Variants of a nanobody designed against a DUF7669 protein

The target is a DUF7669 domain-containing protein from Bacillales.

Target sequence: MDKKNRTSCRDEMLQVVKQLVKTKGKNEFSAQEVLDEMRSAGTSYKESTIRTHLTSKCCVGTKQHHQTVYDDYARIGHGLYALVHLSDAM

Starting nanobody, numbered sequentially along the chain: QWQLVESGGGLVQAGGSLRLSCTASGFTASDFNNGWYRQTAGNEREWVAFILRSGRTIYADSVKGRFTISRDNAKNTVYLQMNSLKPEDTAVYYCATQNSGDPPNDSWGQGTPVTVSS

Folding the sequences together gives this model.
């Protein structure tokens, strides 16, 4: 049953970030905001794992650095990120 | 030499429109995320809009619905169509290309001033 399987860091982070953007009414957030919200939600993932997902694995890269696996986030400034696939219901 | 040259700024009345252009030379713009920032005197630059390598677009909440970013890959040019302009849109607009190296090393143009009169 899916509830008994662990949610991936990616999926857990997406859930948290979507709620964070809705609550703020603004599609921009920092790594610290993501970390704080995941901790408040009871995450079992380490800080280093969360930061690597936000800044690299799940963040749109350039042709010169293809460490990106997913295109969930884009860097929009120093330490600042936005959701790429923002829902209209936002 | 990587170069970004902005154009299309000027003086316009509130409610009006402007189209900014940013032509890249020395590199292929579509290999990177491209965007527009703006800056008012005494403030930090704020992001306005990005067009990603994939062609997807994202907008700052303050301009969503009014501004449209696009890219013409054949001309190596990024555009910002600004409609329903407000006095608070008055700023110097900068074209930028995001190089996501470690550390990040973004490239910027010299900027094109936009003044929206009330």
């Amino acid at each position: 049953m899916d509830k008994k399987n662990r949610t991936s860091c990616r999926d857990e982070m997406l859930q948290v970030v979507k709620q964070l953007v809705k609550t703020k009414g603004k599609n921009e957030f920092s790594a610290q905001e993501v970390l704080d919200e995941m901790r408040s939600a009871g995450t079992s993932y380490k800080e280093s794992t969360i930061r690597t997902h936000l800044t690299s694995k799940c963040c749109v890269g350039t042709k010169q650095h293809h460490q990106t696996v997913y295109d969930d986030y884009a860097r929009i400034g120093h330490g600042l990120y936005a959701l790429v696939h923002l829902s209209d219901a936002m | 030499q990587w170069q970004l040259v902005e154009s299309g700024g000027g003086l316009v009345q509130a409610g009006g429109s402007l189209r900014l252009s940013c032509t890249a030379s020395g590199f292929t713009a579509s290999d990177f995320n491209n965007g527009w920032y703006r800056q008012t005197a005494g403030n930090e630059r704020e992001w306005v809009a990005f067009i990603l390598r994939s062609g997807r677009t994202i907008y700052a909440d303050s301009v969503k619905g009014r501004f449209t970013i696009s890219r013409d890959n054949a001309k190596n040019t990024v555009y910002l169509q600004m409609n329903s302009l407000k006095p608070e849109d008055t700023a110097v607009y900068y074209c930028a290309t995001q190089n996501s190296g470690d550390p990040p090393n973004d490239s910027w143009g010299q900027g094109t001033p936009v003044t929206v009169s009330s």

All structures and effects on binding come from a computational model of the interface and are not measured.

Trial 1. N99A/P104G outperforms the starting design in silico and becomes the reference. In CDR3, N99 only grazes target T62, whereas A99 hydrogen-bonds to it through the binder's backbone. G104 gives up proline's faint contact with target R75, but binder S100 and G101 gain backbone hydrogen bonds to that arginine, and binder P103 settles against it. A smaller side chain and a more flexible backbone may together let the loop fit more closely.

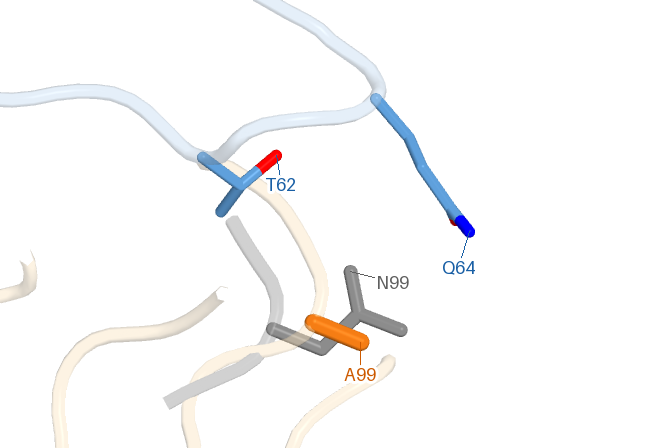
N99A beside target T62 and Q64, with the old side chain gray, the new one orange and target residues blue. Here and below, any dashes link polar atoms that lie close in one sampled model; some don't hold up in repeat predictions, and the text doesn't count them.

Trial 2. F50R/R56T underperforms the reference by a wide margin in silico. In CDR2, R50 still lies against target I76 and adds a hydrogen bond to the target R75 backbone. T56 loses target H85 and scarcely reaches V84, while binder Q98 and S100 lose their hydrogen bonds to target R75. Both the shortened side chain at 56 and a positive charge near the target arginine could contribute.

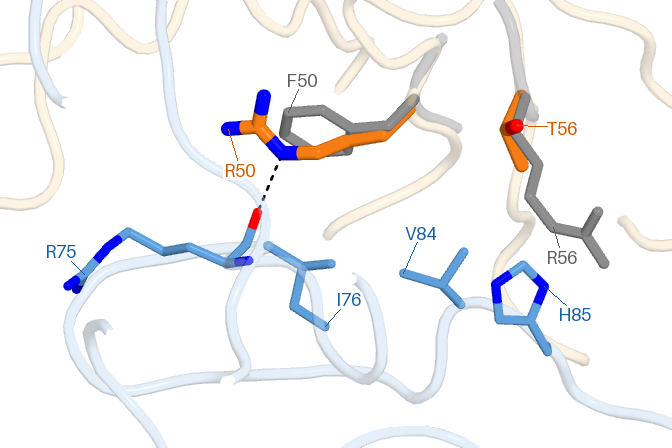
F50R/R56T with target R75, I76, V84 and H85.

Trial 3. With Q98G/P103N, the design underperforms heavily in silico. In the reference CDR3, Q98 rests against target R75 and hydrogen-bonds to its backbone, while P103 contacts target R75 and H78. The variant cannot be placed reliably on the target. Removing a side chain and a rigid proline together may leave the loop too loose.

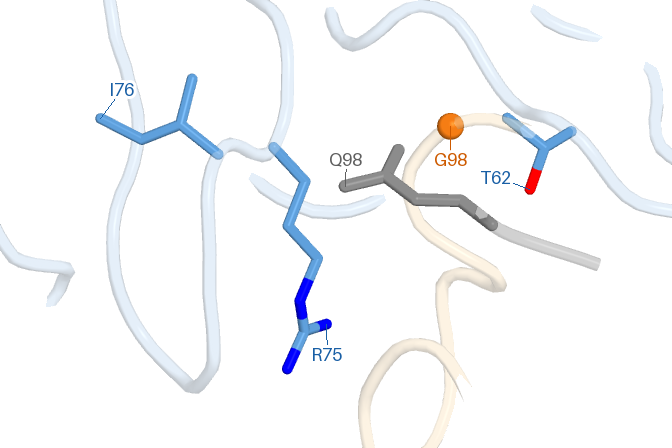
Q98G with target T62, R75 and I76.

Trial 4. G101I performs about as well as the reference and is not carried forward. The CDR3 isoleucine preserves glycine's backbone hydrogen bond to target R75 and adds packing against target H65. That extra contact brings no evident gain in predicted binding.

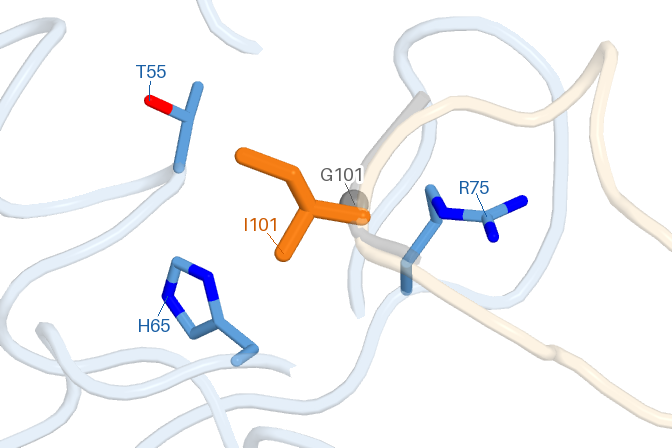
G101I among target T55, H65 and R75.

Trial 5. R56T/D106S underperforms in silico. T56 stays against target V84 but lacks the arginine's packing and hydrogen bond with target H85. In CDR3, S106 forfeits the salt bridge to target R75, which also loses its packing with binder Q98 and its bond to the binder S100 backbone. Either swap could account for the decline.

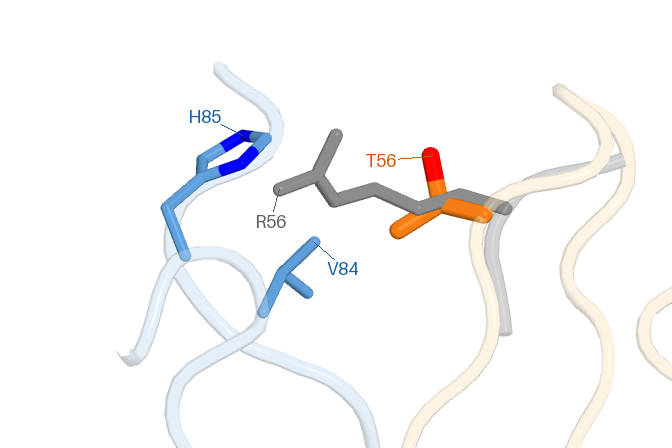
R56T beside target V84 and H85.

Trial 6. F50Q/D102E comes out roughly level with the reference, which stays in place. Q50 trades aromatic packing against target I76 for a hydrogen bond to the target R75 backbone, possibly an even exchange along this strand. In CDR3, E102 keeps the negative charge and, like aspartate, only brushes target R75.

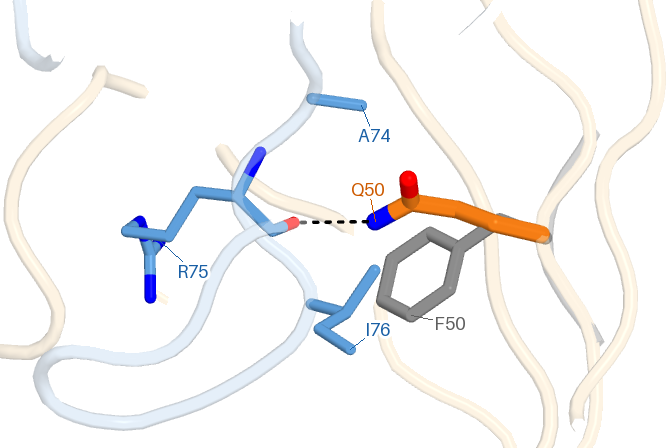
F50Q with target A74, R75 and I76.

Trial 7. The paired charge reversals D102K/D106R underperform severely in silico. In the reference, binder D106 forms a salt bridge with target R75, and binder D102 lies at the fringe of the same residue. The variant has no dependable modelled arrangement, but repulsion between the new positive side chains and the target arginine is a plausible cause.

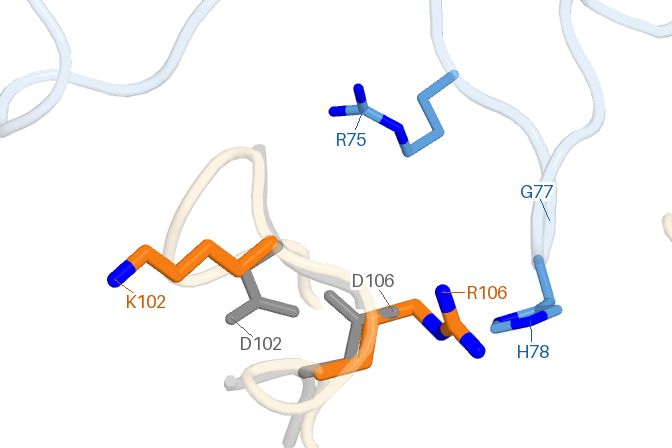
D102K/D106R with target R75, G77 and H78.

Trial 8. F50Y/P103E underperforms the reference in silico. Y50 maintains packing against target I76, and E103 keeps proline's contacts while adding hydrogen bonds to target H78 and the G79 backbone. Elsewhere, binder W47 loses its hydrogen bond to target E28, binder L52 leaves target A74, and a backbone bond to target R75 shifts from binder S100 to D102. These disturbances may outweigh the added bonds.

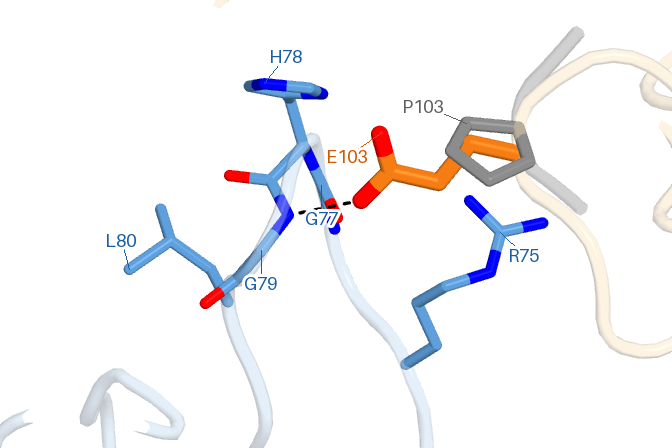
P103E with target R75, G77, H78, G79 and L80.

Trial 9. Under F32S/P103Y, the design underperforms in silico. In CDR1, S32 still meets target T62. Y103 contacts target R75 but no longer H78, and that arginine loses both its salt bridge with binder D106 and its bond to the binder S100 backbone. The bulky tyrosine may displace CDR3, although its effect is not isolated.

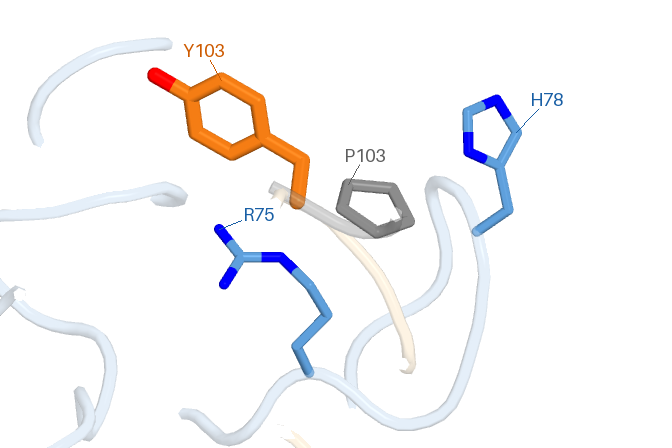
P103Y beside target R75 and H78.

Trial 10. F32E leaves computed performance essentially unchanged and is not retained. Phenylalanine sits against target T62, whereas glutamate only skims T62 and K63. Binder R53 gains a hydrogen bond to the target T62 backbone as binder G101 loses its bond to target R75. An aromatic ring at position 32 appears dispensable.

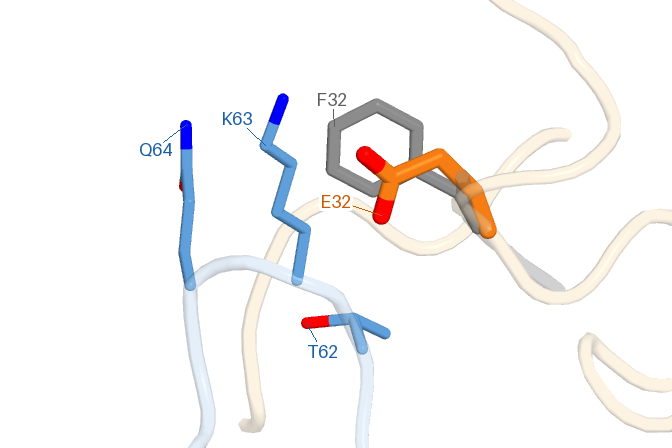
F32E with target T62, K63 and Q64.

Trial 11. R56K/Q98L underperforms in silico. K56 keeps the positive charge and contact with target V84 but loses target H85, suggesting that charge alone cannot reproduce arginine's interactions. L98 lies against target R75 and I76, yet its side chain cannot make glutamine's hydrogen bond. A backbone bond to target R75 also moves from binder S100 to A99. Either swap may carry the cost.

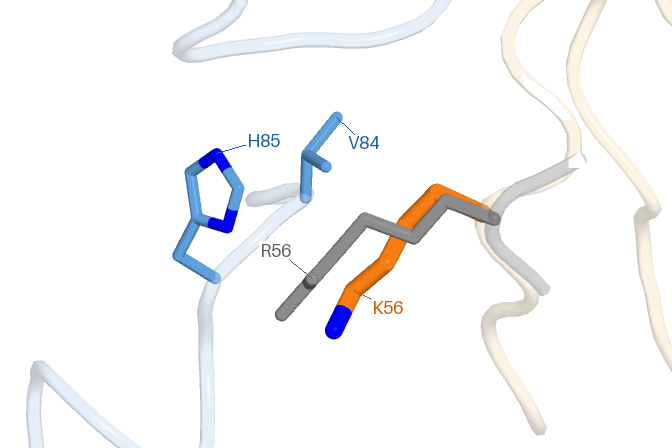
R56K beside target V84 and H85.

Trial 12. R53N outperforms the reference in silico and joins N99A/P104G in the new reference. In CDR2, arginine's packing against target T62 gives way to an asparagine hydrogen bond to the target G61 backbone. A short amide may suit this target loop. The contacts explain the gain only partly, since binder D31 also loses its packing and salt bridge with target K63.

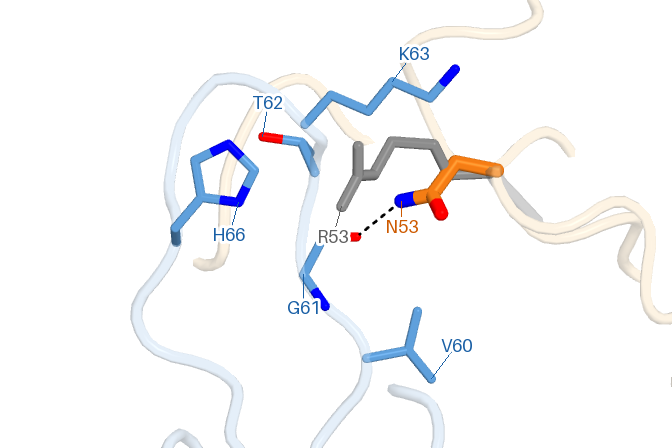
R53N with target V60, G61, T62, K63 and H66.

Trial 13. N33W underperforms the new reference sharply in silico. The CDR1 asparagine makes only light contact with target V60 and G61, and the model finds no reliable placement for the tryptophan variant. There is probably too little room for an indole ring, so light contact need not mean spare space.

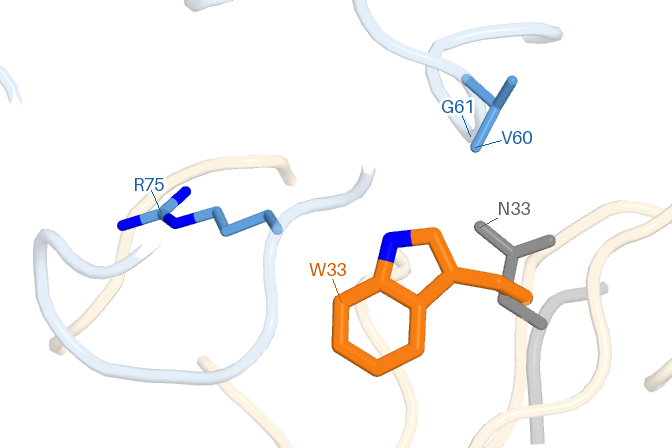
N33W with target V60, G61 and R75.

Trial 14. D31Y/F32Y roughly matches the reference and is not adopted. In CDR1, Y31 retains a backbone-to-backbone hydrogen bond with target K63, which needs no particular side chain. Y32 rests on target T62 as phenylalanine does. Binder N33 gains a hydrogen bond to the target V60 backbone, without an apparent net benefit.

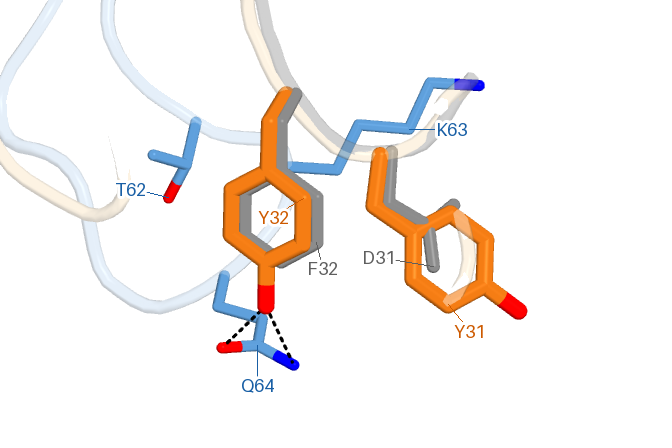
D31Y/F32Y with target T62, K63 and Q64.

Trial 15. With S100D/G101I, the design outperforms the reference in silico and replaces it. Both CDR3 positions keep their backbone hydrogen bonds to target R75, and I101 adds contact with target H65. Binder D31 regains its packing and salt bridge with target K63, which binder F32 now also contacts. G101I alone is neutral in trial 4, so the added negative charge near basic target residues may matter, but S100D is not tested alone and the reference differs between the two trials.

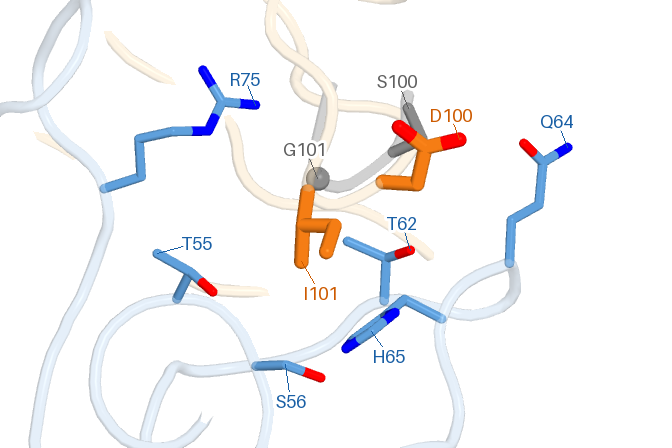
S100D/G101I with target T55, S56, T62, Q64, H65 and R75.

Trial 16. The reversion N53R performs on a par with the reference, so N53 stays. Arginine replaces the hydrogen bond to the target G61 backbone with one to the T62 backbone and lies against target T62 and K63. The advantage of asparagine in trial 12 thus seems to depend on the surrounding sequence.

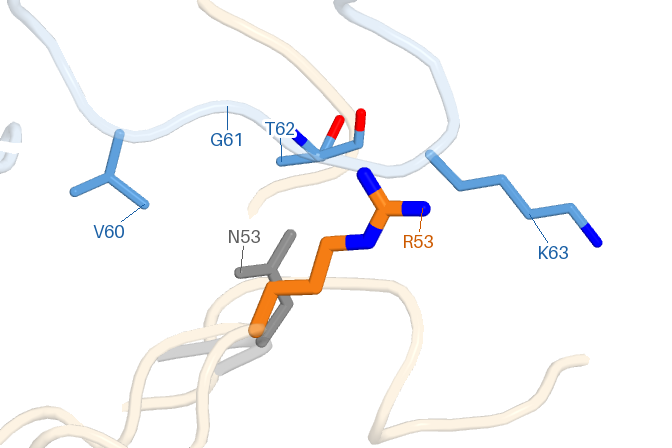
N53R with target V60, G61, T62 and K63.

The best design overall is that of trial 15. It carries R53N/N99A/S100D/G101I/P104G, has a confidently predicted interface and far outperforms the start in silico.

Final sequence: QWQLVESGGGLVQAGGSLRLSCTASGFTASDFNNGWYRQTAGNEREWVAFILNSGRTIYADSVKGRFTISRDNAKNTVYLQMNSLKPEDTAVYYCATQADIDPGNDSWGQGTPVTVSS

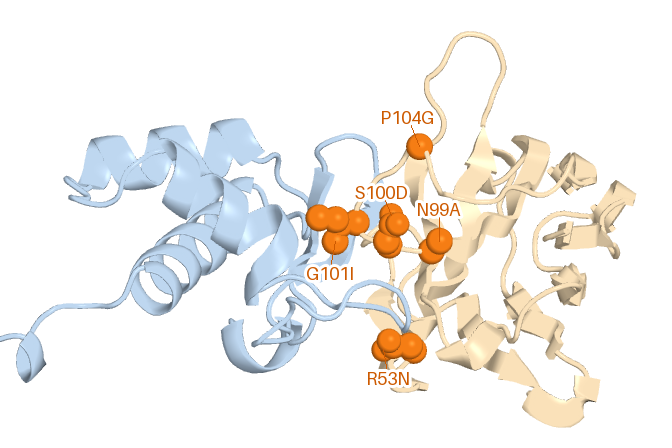
The whole final complex, with the target pale blue, the binder pale orange and side chains that differ from the start as orange spheres.

The predictions favor a binder whose CDR3 closes around target R75, with a hydrogen-bonding glutamine at 98, proline at 103, an acidic side chain at 106 and backbone bonds from 100 and 101. Every underperforming variant with a reliable structure loses the backbone bond from 100. Small residues at 99 and 104 are favored as a pair, as are aspartate at 100 and isoleucine at 101. Binder Y37, W47 and F50 cover target I76, binder L52 and I58 meet target V84, and arginine at binder 56 reaches target H85 where lysine and threonine do not.

Binder positions 31 and 32 are more permissive, 53 accepts asparagine or arginine in the final design, and 50 tolerates glutamine. The predictions argue against a bulky residue at 33 and, on the evidence of paired swaps, against positive charges at 50, 102 and 106 or the replacement of R56, Q98 or P103.